The target is a GIY-YIG domain-containing protein from Paenibacillus.

Target sequence: MKNTEQRKALVEQYQDRKREMGVYRIVHVTTNRSFIGSSINLDAAWNLQRFGLNMGNHPCVRLQAAWKLDGEAAFRYETVELLKTGDDVKYDYKDHQLLPEHERRSITKQYKKDLAKLEETCIELERQAGAELFND

Starting minibinder sequence: QSRAEKLARLRMFRRMYDRMARRLEKSSDPEEAARQLSEISEAIDVFEFEVEDDDDDEDDDDDD

Co-folded model of the target and the binder:
């Protein structure tokens, strides 16, 4: 029986789980209006957005207003597009923390640049499709 | 959003973490409380990344 090997593989997978980077949308379900953003950790991005919106200090004024009026239950969170990372990213964006500072900063700047570019592309595609965005 | 506004938001998230950490000791569901604390911690890490690298290398700001 290979259950022990399978269980060990699952434990290693959870311990080695890669955090996904990419573009997300927060959709106001009644109007279908979206807020588009990007993140180095899509799982945490939703929590970060919810915490800011619940505190009333989100930088997107129009999203904040809709959230205050209709509440969290009126919104859903979706992944739009993943950022493909190299095989050298094993866990998450912090894999490079032990490198010399200039190397770490170069790598993180590239992630930020790539995410910004992907986000712009996704926003443009949504606009071309006729979507109404909180970003505007 | 200005850097000063981002730093103020970061301090607010850190205060949220501290409040949740204090509640963990009294939680009737300590596993759920620990998970919520982890969620806040990961959100703070993401926001710190966004703030830290915003404009480090392009301009040397001579703020007084």
């Amino acid at each position: 029986m290979k259950n022990t090997e399978q269980r060990k593989a699952l434990v290693e997978q959870y311990q080695d789980r890669k955090r996904e980077m990419g573009v997300y949308r927060i959709v106001h379900v009644t109007t279908n209006r979206s807020f588009i953003g990007s993140s180095i950790n899509l799982d945490a991005a939703w929590n970060l957005q919810r915490f800011g919106l619940n505190m009333g200090n989100h930088p997107c004024v129009r999203l904040q207003a809709a959230w205050k009026l209709d509440g969290e239950a009126a919104f859903r969170y979706e992944t739009v597009e993943l950022l493909k990372t190299g095989d050298d990213v094993k866990y998450d964006y912090k894999d490079h923390q032990l490198l010399p500072e200039h190397e770490r900063r170069s790598i993180t700047k590239q992630y930020k640049k790539d995410l910004a570019k992907l986000e712009e592309t996704c926003i443009e595609l949504e606009r071309q499709a006729g979507a109404e965005l909180f970003n505007d | 959003q200005s850097r000063a506004e981002k730093l103020a938001r970061l301090r607010m998230f850190r205060r949220m973490y501290d409040r949740m950490a204090r509640r963990l000791e009294k939680s009737s569901d300590p596993e759920e409380a620990a998970r919520q604390l982890s969620e806040i911690s990961e959100a703070i890490d993401v926001f710190e990344f966004e703030v830290e690298d915003d404009d480090d290398d392009e301009d040397d700001d001579d703020d007084d």

Every structure and every effect on binding described here is computed rather than measured.

## Step 1: binder position 9

The Arg9 to Glu variant shows a large loss of predicted affinity. Arg9, in the binder's first helix, lies against target Asn57 and hydrogen-bonds to it, backbone included. Glu only grazes Asn57, and the binder shifts. Being shorter and unable to donate hydrogen bonds, Glu probably cannot anchor this target loop. The starting design remains the parent.

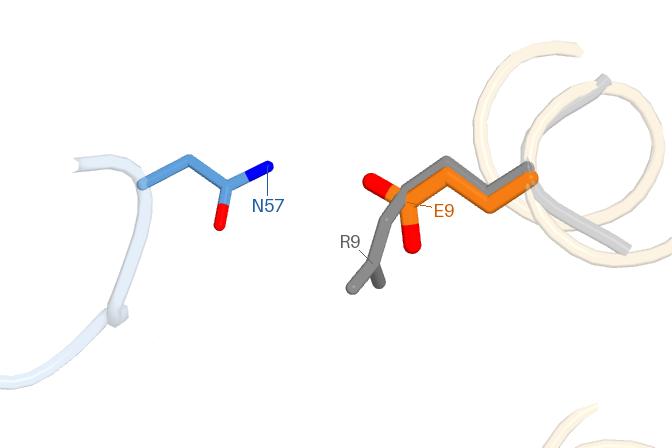
Arg9 to Glu near target Asn57, with the old binder overlaid on the new pose (old side chain gray, new orange, target residues blue). Dashes in these pictures mark polar contacts in a single prediction; the text goes by what most predictions agree on, which may be fewer bonds.

## Step 2: binder position 16

With the parent as the baseline, Met16 to Glu raises predicted affinity. Both side chains rest against target Phe51 and Met55 from the first helix, and binder Val46 now also reaches target Tyr93. The methylenes of Glu may preserve the packing while its charge faces solvent, but the local contacts do not explain the gain. This variant becomes the parent.

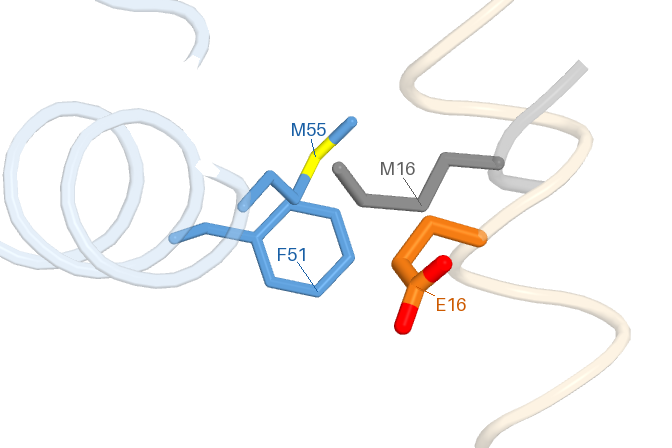
Met16 to Glu, with target Phe51 and Met55.

## Step 3: binder position 39

Owing to Glu39 to His, the modelled complex weakens sharply. Glu39, in the second helix, touches target Tyr14 and Asn47, whereas His keeps only Asn47. Binder Glu16 also loses target Phe51, and binder Val46 loses target Tyr93. The ring may fit less well than a flexible acid, and the mutation is dropped.

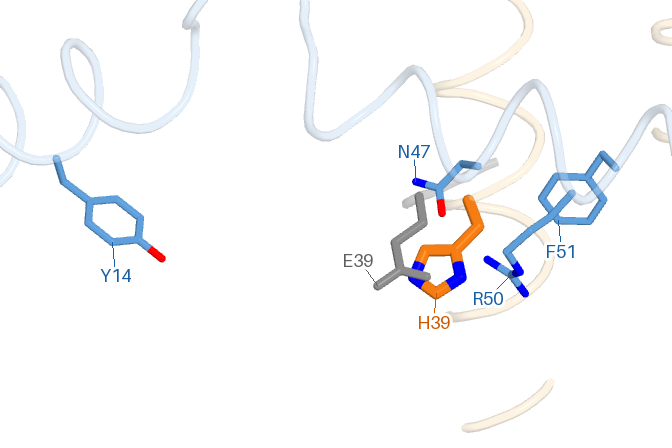
Glu39 to His, with target Tyr14, Asn47, Arg50 and Phe51.

## Step 4: binder position 53

For Asp53 to Gly, the prediction is that binding improves. At the end of the second helix, Asp53 sits against target Thr108 and forms a salt bridge with target Lys112. Gly only brushes these residues and their neighbors Arg105 and Lys109. Lost contacts do not account for a gain, though Asp may have crowded this target helix or been costly to shield from water. The Gly53 variant, which retains Glu16, becomes the parent.

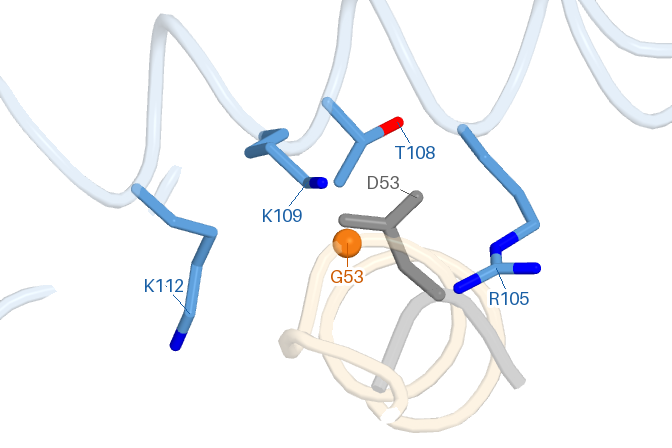
Asp53 to Gly, with target Arg105, Thr108, Lys109 and Lys112.

## Step 5: binder position 53

Gly53 to Ala is expected to leave binding about as it is. The added methyl group turns glancing contact into packing against target Thr108 and Lys109. The site thus seems to accept a small, neutral residue without needing the flexibility of Gly. The parent keeps Gly53.

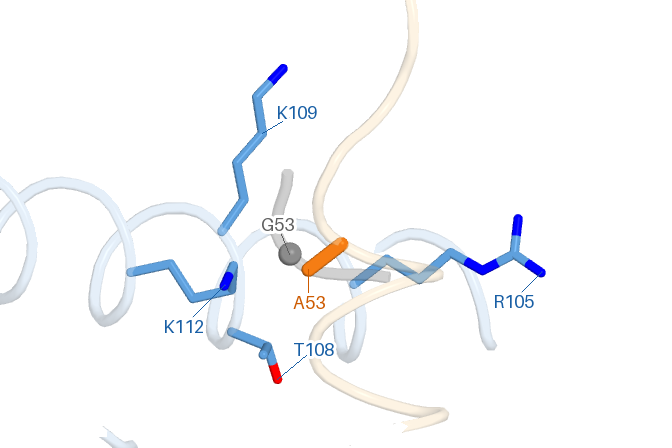
Gly53 to Ala, with target Arg105, Thr108, Lys109 and Lys112.

## Step 6: binder position 31

The Glu31 to Pro variant roughly matches the parent in predicted affinity. Neither residue makes lasting contact with the target. Position 31 lies at the start of the second helix, where proline is usually tolerated, which may explain the indifference. Glu31 stays.

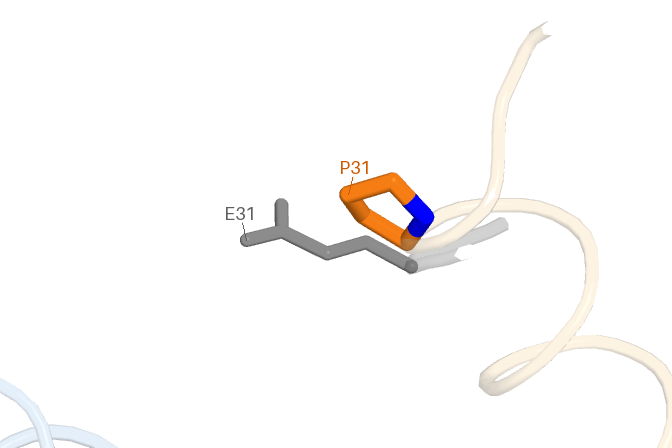
Glu31 to Pro, with no target residue close enough to be drawn.

## Step 7: binder position 42

Relative to the parent, Glu42 to Ser greatly lowers predicted affinity. From the second helix, Glu42 forms a salt bridge with Arg19 in a target loop. Ser hydrogen-bonds to target Asn47 instead, the binder shifts, and its Glu16 leaves target Phe51 and Met55. Ser is probably too short to reach Arg19, and it is not retained.

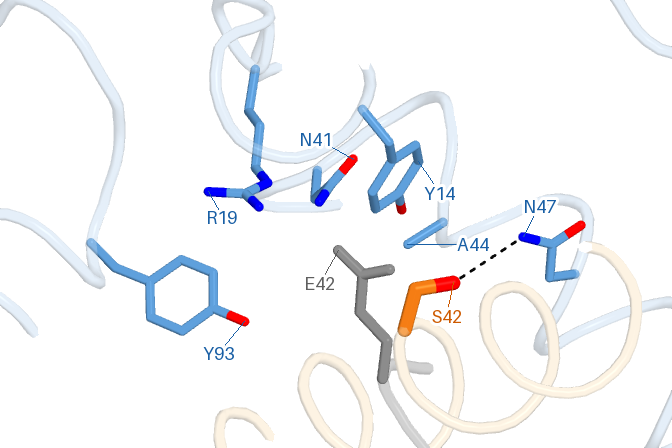
Glu42 to Ser, with target Tyr14, Arg19, Asn41, Ala44, Asn47 and Tyr93.

## Step 8: binder position 49

With Phe49 changed to Asp, the modelled complex stays about as stable as before. Phe49, in the second helix, lies against target Tyr93 and Thr108. Asp gives up Thr108 but still touches Tyr93 and adds a hydrogen bond to it. The aromatic ring therefore appears dispensable, although the parent keeps it.

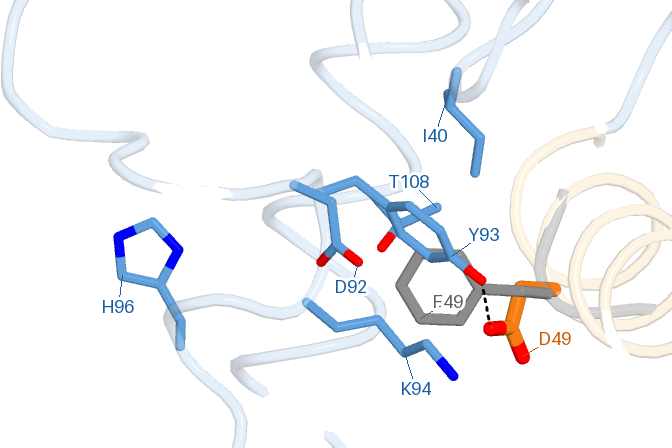
Phe49 to Asp, with target Ile40, Asp92, Tyr93, Lys94, His96 and Thr108.

## Step 9: binder position 47

For Phe47 to Trp, computed binding worsens severely. Either ring contacts target Leu48 from the second helix, but with Trp the binder moves, and its Glu50 loses hydrogen bonds to target Ser39 and the backbone of target Ile40. The larger indole plausibly pushes the helix out of place. Phe47 is kept.

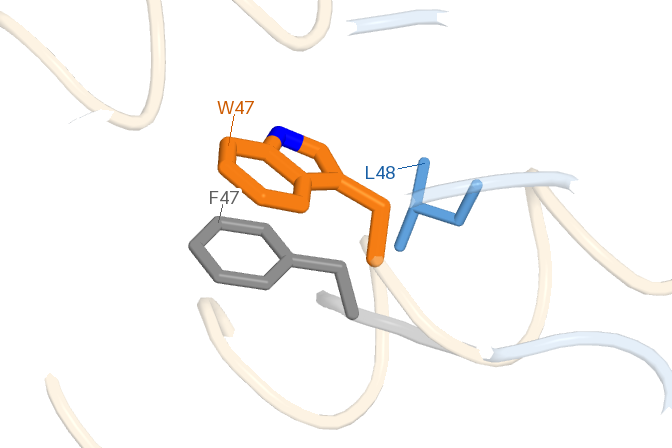
Phe47 to Trp, with target Leu48.

## Step 10: binder position 49

Phe49 to His is expected to weaken binding substantially. His keeps target Tyr93 but trades Thr108 for target Ile40, while binder Val46 and Glu50 lose, respectively, packing and a hydrogen bond with that isoleucine. Since Asp is tolerated, polarity alone is an unlikely cause; the imidazole may instead disturb its neighbors. The parent is unchanged.

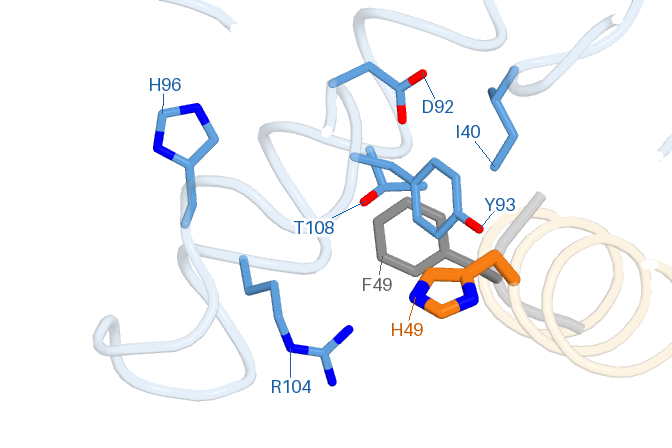
Phe49 to His, with target Ile40, Asp92, Tyr93, His96, Arg104 and Thr108.

## Step 11: binder position 40

The variant with binder Ile40 changed to Val shows a steep drop in predicted affinity. Val still meets target Phe51 from the second helix, yet the binder settles differently, and its Arg9, Met12 and Glu16 lose target Pro59, Asn57 and Met55, respectively. The extra carbon of Ile may help seat both helices around Phe51. Ile stays.

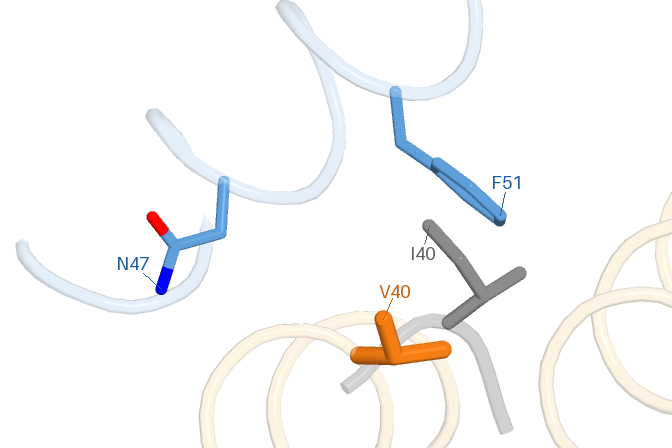
Binder Ile40 to Val, with target Asn47 and Phe51.

## Step 12: binder position 49

Against the parent baseline, Phe49 to Ala leaves predicted affinity essentially level. Ala loses target Tyr93 and only skims target Ile40 and Thr108. Together with the Asp result, this suggests that the packing of Phe adds little, and that His does harm by interfering. Ala is not carried forward.

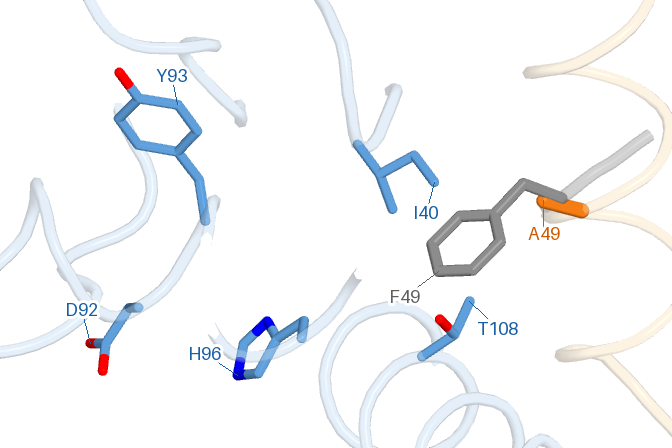
Phe49 to Ala, with target Ile40, Asp92, Tyr93, His96 and Thr108.

## Step 13: binder position 1

Owing to Gln1 to Leu, the modelled complex weakens. Both residues touch target Pro59 from the binder's N-terminus, so the contacts offer no explanation. A polar side chain may simply suit a chain end better. Gln1 is retained.

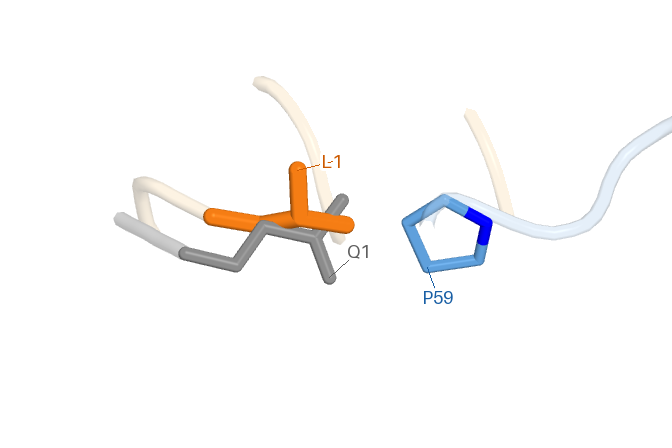
Gln1 to Leu, with target Pro59.

## Step 14: binder position 42

For Glu42 to Tyr, predicted binding holds near that of the parent. The salt bridge to target Arg19 gives way to hydrogen bonds with target Arg19, Asn41 and Asp92, and the ring lies against target Ala44, Tyr93 and Lys94. Given the Ser result, reaching Arg19 seems to matter more than carrying a charge. Glu42 stays.

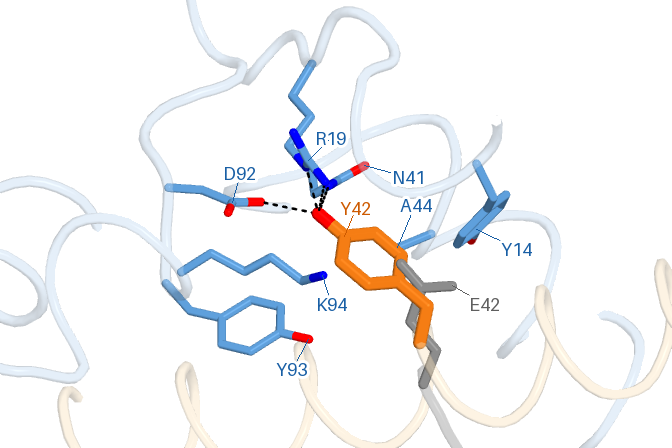
Glu42 to Tyr, with target Tyr14, Arg19, Asn41, Ala44, Asp92, Tyr93 and Lys94.

## Step 15: binder position 45

Asp45 to Glu is expected to weaken binding considerably. In the parent, this second-helix residue has no persistent target partner. The longer Glu forms a salt bridge with target Lys94, but the binder shifts and its Glu50 loses its hydrogen bonds to target Ser39 and Ile40. The new ion pair may come at the expense of better contacts, and the mutation is discarded.

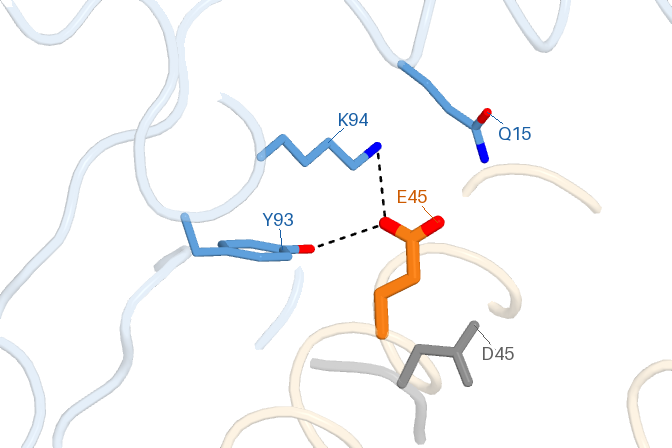
Asp45 to Glu, with target Gln15, Tyr93 and Lys94.

## Step 16: binder position 9

The Arg9 to His variant loses predicted affinity. In the current parent, Arg9 rests on target Pro59 and hydrogen-bonds to the backbone of target Asn57. His preserves only the Pro59 contact. As with Glu, the loss points to a need for a long hydrogen-bond donor, and Arg9 remains.

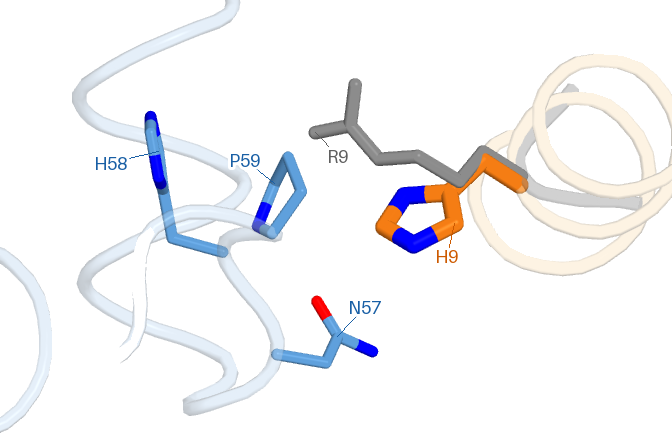
Arg9 to His, with target Asn57, His58 and Pro59.

## Step 17: binder position 17

Compared with the parent, Tyr17 to Arg lowers predicted affinity markedly. Tyr17, in the first helix, makes only fleeting contact with target Phe51, and Arg has no stable target contact. The binder moves, parting its Glu16 from Phe51. So light a contact hardly explains the loss, but Tyr may support the binder's own fold. It is kept.

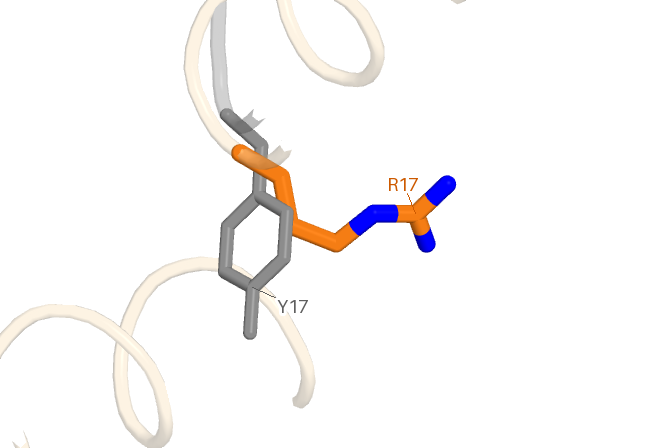
Tyr17 to Arg, with the old binder overlaid on the new pose and no target residue close enough to be drawn.

## Step 18: binder position 50

With Glu50 changed to Asn, the modelled complex becomes much weaker. From the second helix, Glu50 hydrogen-bonds to target Ser39 and the backbone of target Ile40, and lies against Ile40 and target Lys112. Asn makes only a backbone hydrogen bond to Lys112, and in the altered pose binder Val46 loses target Asn41 and Ala44. The shorter, neutral amide probably cannot replace the carboxylate, so Glu50 stays.

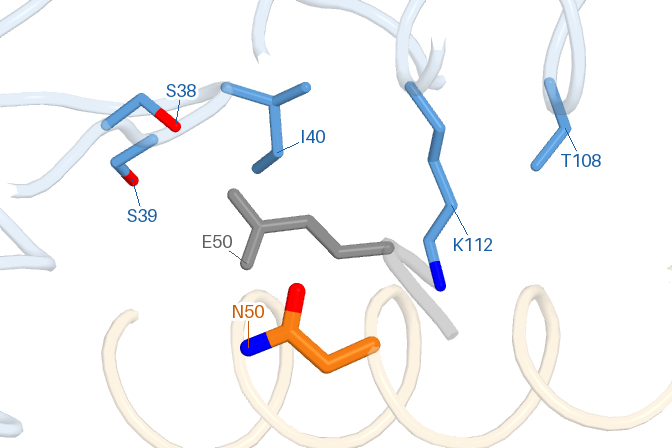
Glu50 to Asn, with target Ser38, Ser39, Ile40, Thr108 and Lys112.

## Step 19: binder position 20

Met20 to Thr is expected to weaken binding greatly. Met20, in the first helix, just reaches target Phe51, while Thr has no lasting target contact. The binder shifts, and its Met12 and Glu16 lose target Asn57 and Phe51, respectively. Short and branched, Thr may destabilize the helix or its packing. The mutation is dropped.

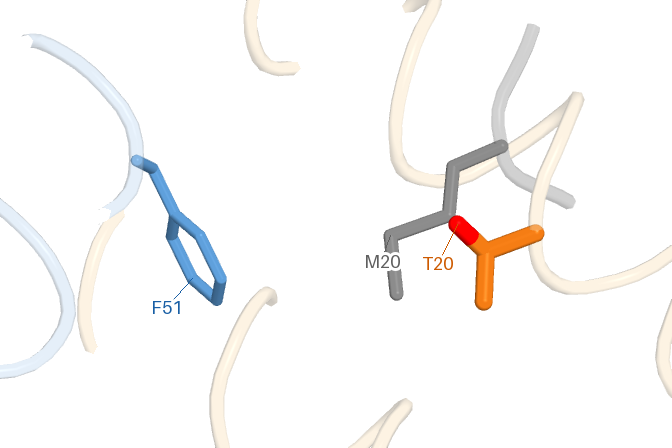
Met20 to Thr, with target Phe51.

## Final design

The best design carries Met16 to Glu and Asp53 to Gly. It is predicted to bind far better than the starting design, and its interface is modelled with confidence.

Final sequence: QSRAEKLARLRMFRREYDRMARRLEKSSDPEEAARQLSEISEAIDVFEFEVEGDDDDEDDDDDD

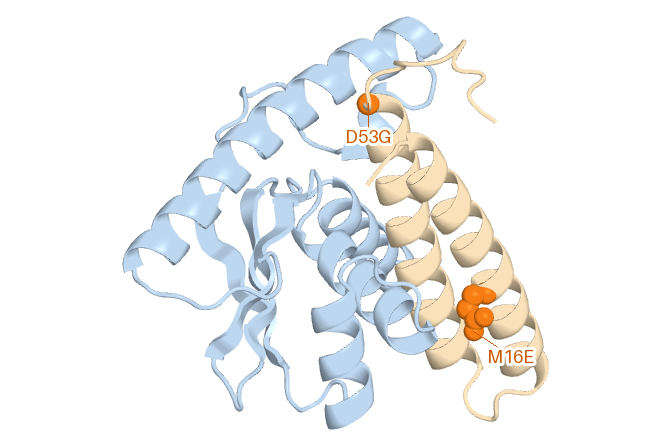
The final complex, with the target pale blue, the binder pale orange and side chains that differ from the start as orange spheres.

The predictions favor a binder that covers target Leu48, Phe51 and Met55 with closely fitting hydrophobic side chains. Binder Phe13, Ile40 and Phe47 do this, with Glu preferred to Met at 16 and with Tyr17 and Met20 at the margin. Binder Ala43 and Val46 extend the packing around target Ala44, although they, like Phe13, were not varied.

The favored polar anchors are long side chains: binder Arg9 for the target Asn57 backbone, Glu or Tyr at 42 for target Arg19, and binder Glu50 for target Ser39 and Ile40. Binder position 53 does best small and neutral, and position 49 accepts Phe, Asp or Ala.

The predictions disfavor shortening those anchors, shrinking binder Ile40 or enlarging Phe47, as well as Leu at binder position 1, Arg at 17, Thr at 20 and His at 39 or 49. A salt bridge is no guarantee of benefit, since predicted binding falls when one is added at position 45 and rises when one is removed at 53.